# Reshaping a nanobody against an EthD family reductase

A proline set within a helix marks the middle of this site on a bacterial EthD family reductase. Around it lie hydrophobic side chains mixed with acidic residues and arginines.

Target sequence: MVKIVWLLKKADHLTDEQFKNWWLESHVPVARTAPGLRKYVVNFGRPDSFAGKPTFDCEWDGVAEQWFESDEALNAAYSRQVSSEIRADTMAHVARLERLIVEELEIPII

Starting nanobody: QVQLQESGGGLVQPGGSLRLSCAASGYTGNTIGSNWVRQAPGEGREWVSGILRANGRKYYADSVKGRFTIARDNVKNTLYLLMDSLKSDDTAVYYCARLVPDYSRGRLYLYWGQGTQVTVSS

Structure prediction before any mutation:
Amino acid sequence: MVKIVWLLKKADHLTDEQFKNWWLESHVPVARTAPGLRKYVVNFGRPDSFAGKPTFDCEWDGVAEQWFESDEALNAAYSRQVSSEIRADTMAHVARLERLIVEELEIPII
Amino acid sequence: QVQLQESGGGLVQPGGSLRLSCAASGYTGNTIGSNWVRQAPGEGREWVSGILRANGRKYYADSVKGRFTIARDNVKNTLYLLMDSLKSDDTAVYYCARLVPDYSRGRLYLYWGQGTQVTVSS
């Protein structure tokens, strides 16, 4: 099982609501069909509620987490470029897109 | 209460064509994606094609690109799959499926039809 994390900055012309709607209704229905994808979680940034004083401007609007069955499945899904249309649609709605392939360790909690 | 019923399957020779239909009865306005999925004997389910509500975009699995065409008739509330240049590897039960959000649970769900058999055999 291989995990990849995506960091997304919404395009400047979008509201938060427009970005969320695009992601859930236009992107996810296509992205979820990638071969070898086993789990997919979408995380929307929300305001940090620390009272009275912002401590950071978060540059990211969302985080996607995807689990593939193997490195081969991950490479096949992305090297085949599921569709140039899919990538073009993403770049029309996302100002920056970064990815990190990660080693996931689950820490037990009591 | 939406019911999905596929039809148009059958036996066809390699190189042949079929058109599958999926008739929906009831409300489909909460559907964000309409899909065809197939399952060959002894295999897992394989996504085949989809069409988005938001923008009408059509997308296809690599195994069927150039041979299959998805279409939707909003007046008849019917989803189609036109299958050309059929191969033995296309033999499967074909299902239509609706992708539906449940925002209160933070989840998306698939709702399935009953399936129609396609057999490609010489």
């Amino acid at each position: 099982m291989v995990k990849i994390v995506w960091l997304l900055k919404k395009a400047d012309h979008l509201t938060d609501e427009q970005f969320k709607n695009w992601w859930l209704e236009s992107h996810v229905p296509v992205a979820r069909t990638a071969p070898g994808l086993r789990k997919y979680v979408v995380n929307f940034g929300r305001p940090d509620s620390f009272a009275g004083k912002p401590t950071f401007d978060c540059e990211w609007d969302g985080v996607a987490e995807q689990w593939f069955e193997s490195d081969e499945a991950l490479n096949a899904a992305y090297s085949r470029q599921v569709s140039s249309e899919i990538r073009a649609d993403t770049m029309a709605h996302v100002a920056r897109l970064e990815r990190l392939i990660v080693e996931e360790l689950e820490i037990p909690i009591i | 209460q939406v019911q999905l019923q596929e039809s148009g399957g059958g036996l066809v020779q390699p190189g042949g064509s079929l058109r599958l239909s999926c008739a929906a009865s009831g409300y489909t306005g909460n559907t964000i994606g309409s899909n065809w999925v197939r399952q060959a004997p002894g295999e897992g389910r394989e996504w085949v094609s989809g069409i988005l509500r938001a923008n009408g975009r059509k997308y296809y699995a690599d195994s069927v690109k150039g041979r299959f065409t998805i279409a939707r008739d909003n007046v008849k509330n019917t989803l189609y799959l036109l299958m050309d240049s059929l191969k033995s590897d296309d033999t499967a039960v074909y299902y239509c499926a609706r992708l539906v959000p449940d925002y209160s649970r933070g989840r998306l769900y698939l709702y399935w039809g009953q399936g129609t058999q396609v057999t490609v055999s010489s």

The structures and binding effects described here are all computed rather than measured. Residues are numbered sequentially along each chain, not by an antibody scheme. Each round mutates the binder and is compared with the reference, the best design so far.

## Round 1: Gly106Asn

Gly106 in CDR3 makes no lasting contact with the target. Can an asparagine here matter?

Prediction: The effect is positive, and the mutation is kept. Asn106 makes no lasting contact either, so the contacts do not explain the gain.

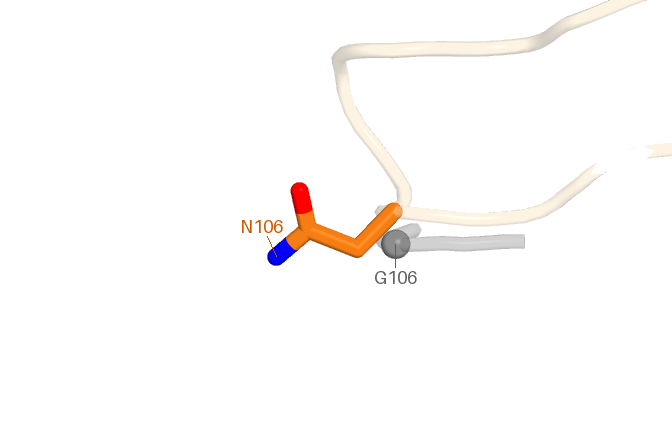
Gly106Asn, with the old side chain gray and the new one orange; target residues, blue in close-ups, are too distant to appear. Dashes in these pictures mark polar contacts in a single prediction; the text follows the consensus of the predictions, so the two can differ.

## Round 2: Tyr59Arg and Tyr103Leu

Tyr59 in CDR2 rests on target Val30, Val82 and Glu85, while Tyr103 in CDR3 touches target Leu24 and hydrogen-bonds to Glu25. Can arginine and leucine replace them?

Prediction: The effect is strongly negative, and the reference stands. No reliable binding arrangement emerges. Losing either ring could be responsible.

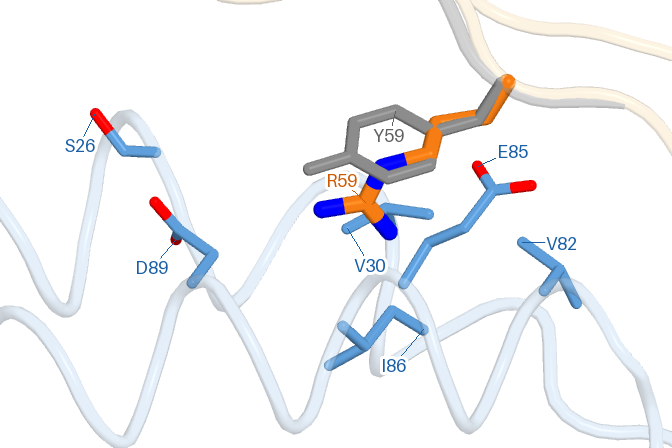
Tyr59Arg overlaid on the earlier pose, near target Val30, Val82 and Glu85.

## Round 3: Tyr59His

What if Tyr59 alone changes, offering histidine to target Val30, Val82 and Glu85?

Prediction: The effect is negative, so tyrosine stays. His59 touches Val30 and hydrogen-bonds to Glu85 but misses Val82, and binder Asp62 loses target Gln81 and Val82. The smaller, more polar ring probably covers the valines less well.

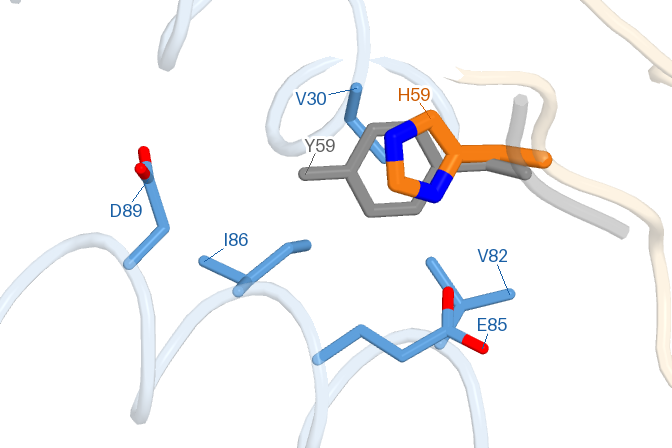
Tyr59His beside target Val30, Val82 and Glu85.

## Round 4: Leu52Ile and Ala54Val

In CDR2, Leu52 lies against target Ser26 and Pro29, and Ala54 against target Glu25. What do two beta-branched side chains bring?

Prediction: The pair has a positive effect and joins the reference. Both positions keep their partners, while binder Arg57 gains packing against target Asp89 and binder Tyr59 reaches target Ile86. Branching may settle the loop, though neither mutation can be credited alone.

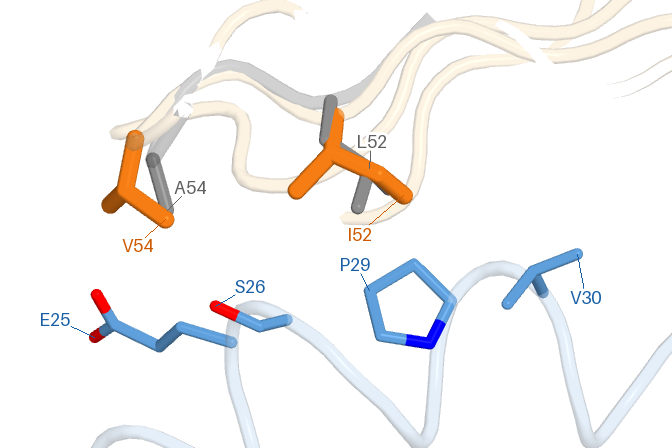
Leu52Ile and Ala54Val with target Glu25, Ser26 and Pro29.

## Round 5: Asn55Tyr

Asn55 in CDR2 only grazes target Ser26. How does tyrosine fare?

Prediction: Its effect is negative, and Asn55 remains. Tyr55 finds no stable partner, and binder Trp47 and Tyr59 lose target Val30 and Glu85, respectively. The loop may suit a small polar residue here.

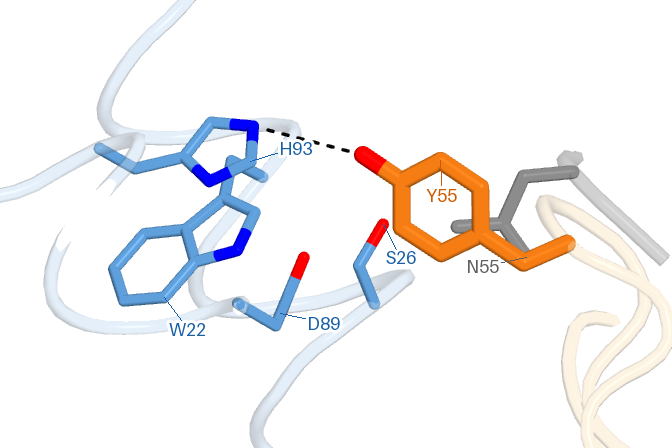
Asn55Tyr near target Trp22, Ser26, Asp89 and His93.

## Round 6: Asn55Leu and Tyr103Lys

Binder Asn55 skims target Ser26, and binder Tyr103 engages target Leu24 and Glu25. What happens with leucine and lysine in their places?

Prediction: A negative effect leaves the reference unchanged. Neither new residue holds a contact, although binder Arg105 picks up Leu24 and a salt bridge to Glu25. CDR3 seems to rearrange, but either mutation could carry the cost.

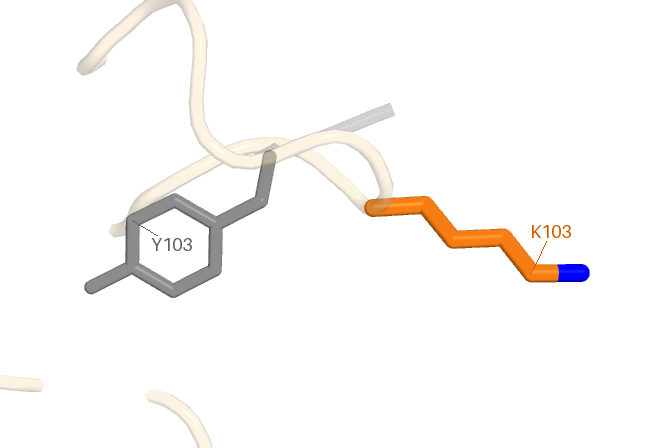
Tyr103Lys, with the old binder overlaid on the new pose and no target residue close enough to draw.

## Round 7: Leu110Asp

Leu110 in CDR3 leans on target Arg32. What follows when it becomes aspartate?

Prediction: The effect is positive, making this the new reference. Asp110 forms a salt bridge with Arg32. Pairing the charges plausibly outweighs the packing lost between binder Arg57 and target Asp89.

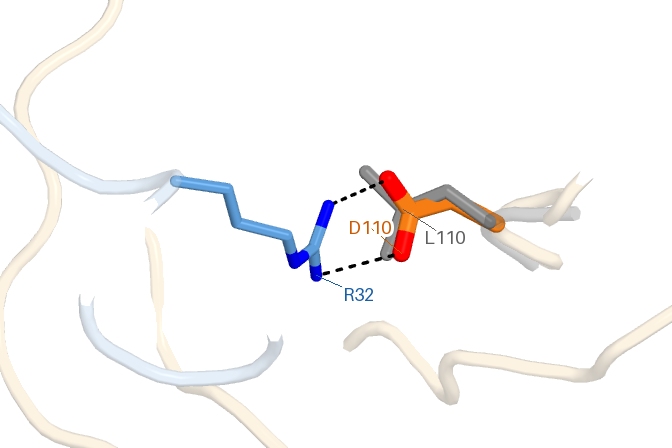
Leu110Asp beside target Arg32.

## Round 8: Tyr59Asn

Binder Tyr59 now spans target Val30, Val82, Glu85 and Ile86. Can asparagine serve there?

Prediction: Tyrosine stays, as the effect is negative. Asn59 merely brushes Val30, and binder Arg57 and Asp62 also lose contacts. A short amide seems unable to span this largely hydrophobic patch.

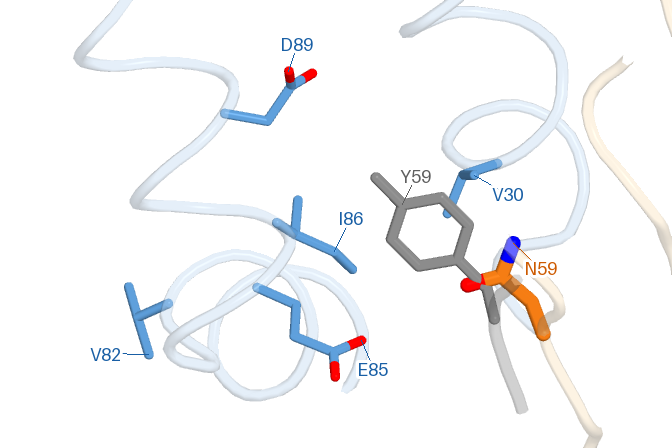
Tyr59Asn with target Val30, Val82, Glu85 and Ile86.

## Round 9: Gly33Leu and Tyr59Ile

Gly33 in CDR1 hardly reaches target Pro29, while binder Tyr59 covers the patch around target Val30 and Val82. What do two aliphatic replacements do?

Prediction: Their effect is strongly negative, and both are dropped. Leu33 meets Pro29, but Ile59 holds only Val30. Crowding at the proline and poorer coverage of the patch may both contribute.

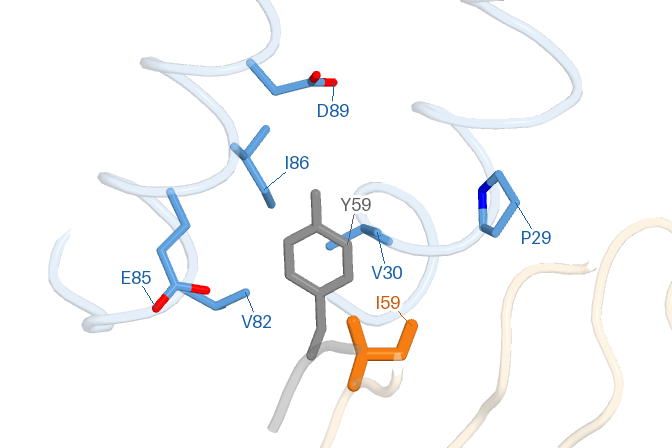
Tyr59Ile among target Pro29, Val30, Val82 and Ile86.

## Round 10: Gly33Lys

Suppose only binder Gly33, at the edge of target Pro29, changes. Does lysine suit it?

Prediction: The effect is strongly negative, so glycine remains. Lys33 contacts Pro29 and hydrogen-bonds to its backbone, yet binder Tyr59 loses target Glu85 and Ile86. A long side chain may shift the binder, and its charge may be unwelcome near target Arg32.

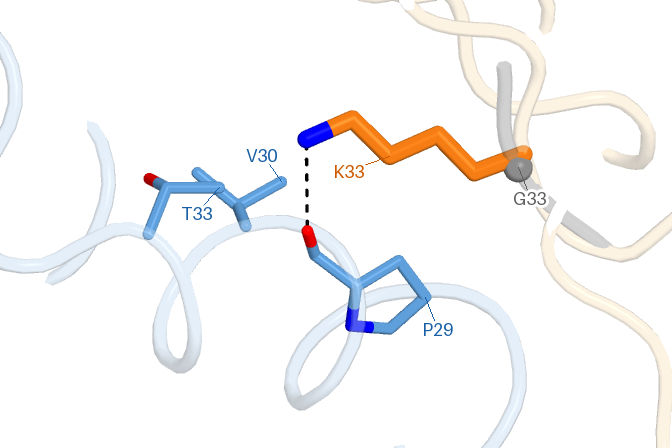
Gly33Lys beside target Pro29, Val30 and Thr33.

## Round 11: Asp110Tyr

Binder Asp110 pairs with target Arg32. How does tyrosine compare?

Prediction: A large negative effect keeps Asp110 in place. Tyr110 lies against Arg32 and hydrogen-bonds to it, which apparently cannot replace an opposite charge.

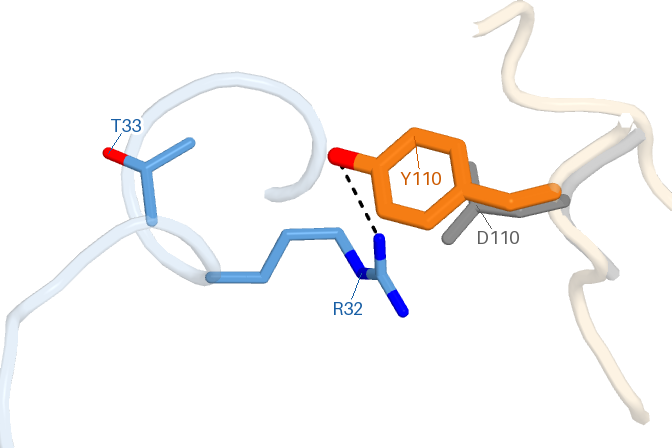
Asp110Tyr with target Arg32 and Thr33.

## Round 12: Ile52Asn and Leu99Glu

Binder Ile52 and CDR3's Leu99 both press on target Pro29, and Leu99 also meets target Arg32. What if both turn polar?

Prediction: The effect is strongly negative, and neither is retained. The complex has no dependable modelled arrangement. The proline ring probably favors hydrophobic neighbors, though the two mutations cannot be separated.

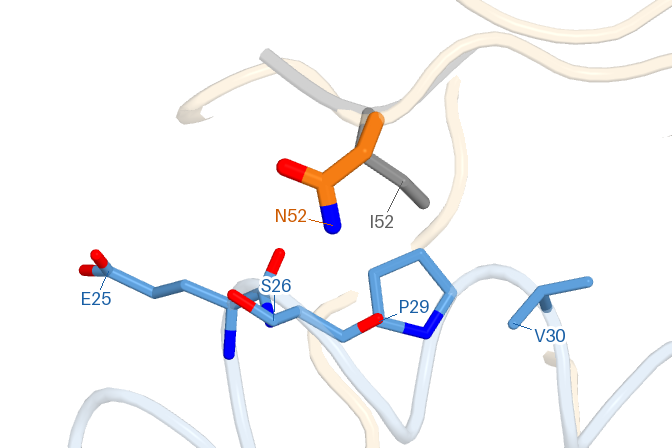
Ile52Asn overlaid on the earlier pose, near target Glu25, Ser26 and Pro29.

## Round 13: Asp110Glu

Does lengthening binder Asp110 by one carbon matter to its partner, target Arg32?

Prediction: The effect is neutral, and the reference holds. Glu110 makes the same salt bridge, suggesting that charge counts more than exact reach.

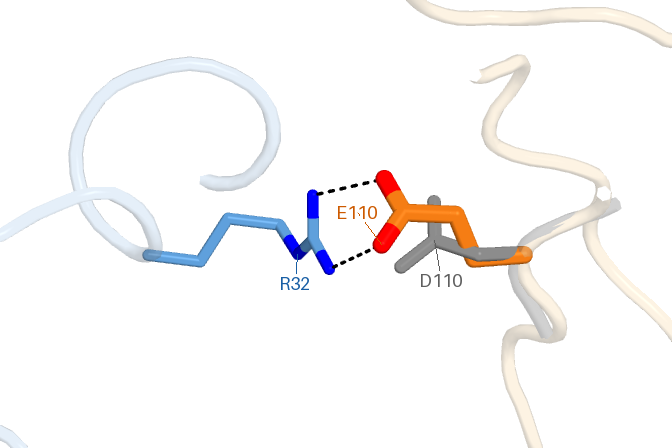
Asp110Glu beside target Arg32.

## Round 14: Gly33Glu and Tyr59Ile

Binder Gly33 grazes target Pro29, and binder Tyr59 covers the target's valine patch. How do glutamate and isoleucine fare together?

Prediction: The effect is negative, so neither is kept. Glu33 touches Pro29 and forms a salt bridge with target Arg32, while Ile59 again holds only target Val30. The loss is milder than in round 9, which differs only at position 33, perhaps thanks to that bridge.

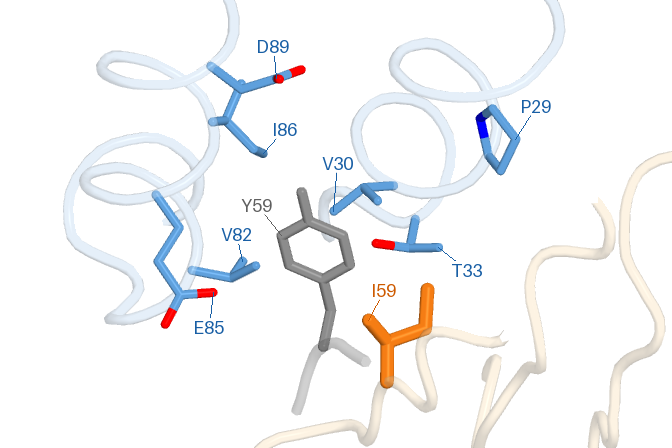
Tyr59Ile with target Val30, Val82, Glu85 and Ile86.

## Round 15: Gly29Ser and Gly33Ala

In CDR1, Gly29 has no regular partner and Gly33 just reaches target Pro29. What do small side chains change?

Prediction: The effect is about neutral, and both glycines stay. Binder Ser29 remains unengaged and Ala33 rests on the proline, while two contacts fade elsewhere. A methyl group seems to fit at position 33.

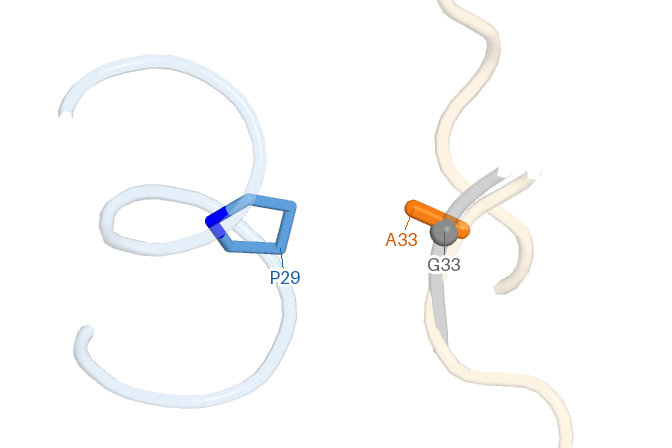
Gly33Ala beside target Pro29.

## Round 16: Asp110Phe

Can phenylalanine stand in for binder Asp110, the salt-bridge partner of target Arg32?

Prediction: Aspartate stays, since the effect is strongly negative. Phe110 sits against Arg32 without pairing its charge, again pointing to the value of an acid.

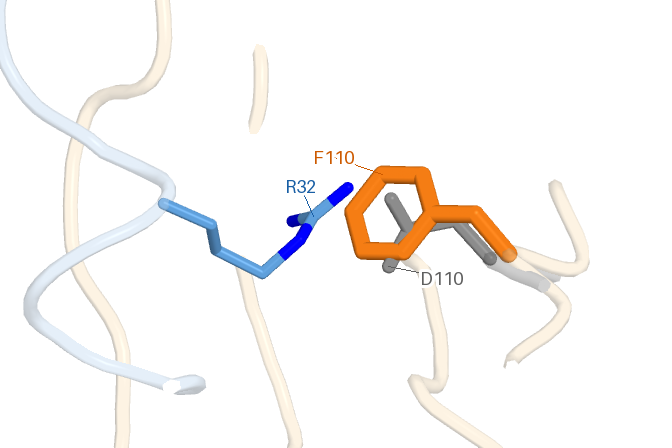
Asp110Phe beside target Arg32.

## Round 17: Val54Ser and Lys58Thr

In CDR2, Val54 contacts target Glu25 and Lys58 scarcely meets target Glu85. What comes of two small hydroxyl-bearing residues?

Prediction: A neutral effect leaves the reference as it is. Ser54 trades its packing for a hydrogen bond to target Ser26, possibly an even exchange, and Thr58 stays marginal.

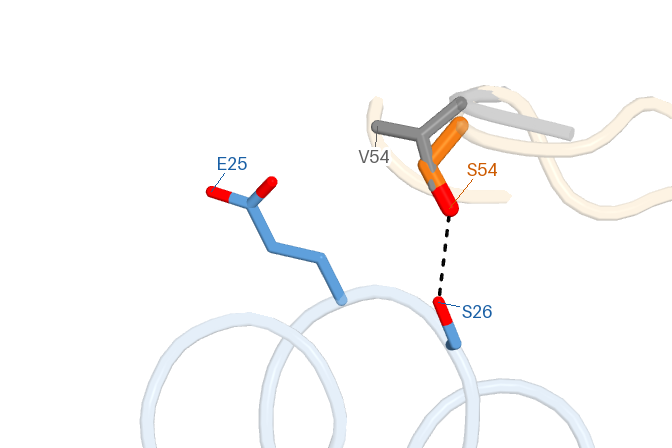
Val54Ser with target Glu25 and Ser26.

## Round 18: Ile52Arg and Leu108Tyr

Binder Ile52 sits on target Pro29, and CDR3's Leu108 brushes target Val28. How do arginine and tyrosine compare?

Prediction: The effect is strongly negative, and both are discarded. Arg52 forms a salt bridge with target Glu25 and Tyr108 meets target Leu24, but binder Tyr59 loses target Val82 and Glu85. Leaving the proline may pull CDR2 out of place, though Tyr108 could share the blame.

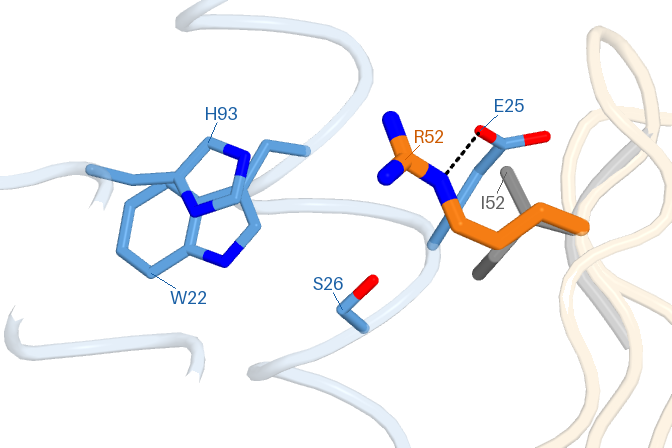
Ile52Arg, with the old binder overlaid on the new pose, near target Trp22, Glu25 and Ser26.

## Round 19: Arg57His

Arg57 in CDR2 forms a salt bridge with target Asp89. What does histidine do here?

Prediction: The effect is neutral, and Arg57 stays. His57 has no lasting contact, and binder Tyr59 loses target Ile86. This salt bridge appears dispensable.

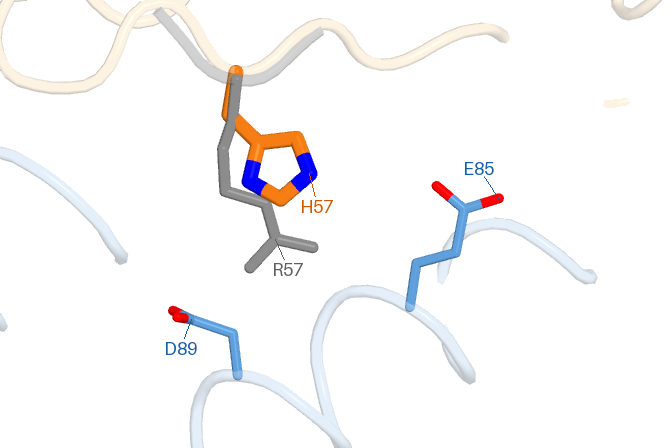
Arg57His near target Glu85 and Asp89.

## What this target wants

The best design is the reference from round 7, carrying Leu52Ile, Ala54Val, Gly106Asn and Leu110Asp. It is predicted to be far better than the start, with a confidently modelled interface.

Final nanobody: QVQLQESGGGLVQPGGSLRLSCAASGYTGNTIGSNWVRQAPGEGREWVSGIIRVNGRKYYADSVKGRFTIARDNVKNTLYLLMDSLKSDDTAVYYCARLVPDYSRNRLYDYWGQGTQVTVSS

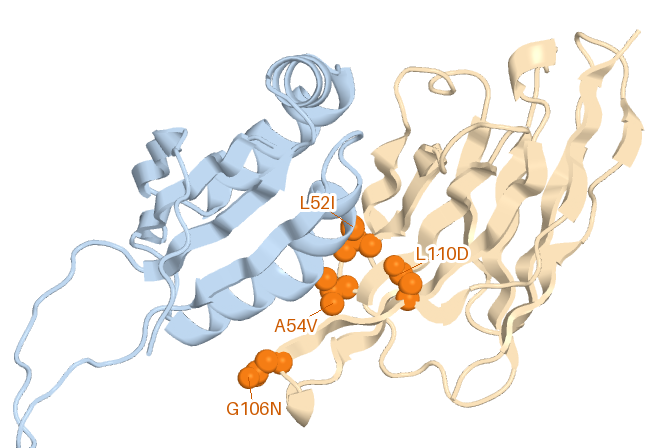
The final complex, with the target pale blue, the binder pale orange and mutated side chains as orange spheres.

The predictions favor an acid, aspartate or glutamate, at binder position 110 facing target Arg32, and tyrosine at binder position 59 across target Val30, Val82, Glu85 and Ile86. They also favor hydrophobic binder residues at 52 and 99 around target Pro29, although that evidence comes from paired mutations. In the model, binder Ile32 and Tyr103 and framework Trp47, Asp62 and Lys65 extend the interface. Asparagine is preferred to glycine at binder position 106 for unclear reasons, while 54, 57 and 58 tolerate some change.

On the binder, the predictions argue against aromatic rings at 110, smaller replacements at 59, large side chains at 33 and bulky hydrophobic ones at 55. A new hydrogen bond or salt bridge is no sure gain, especially when Tyr59 loses part of its patch along the way.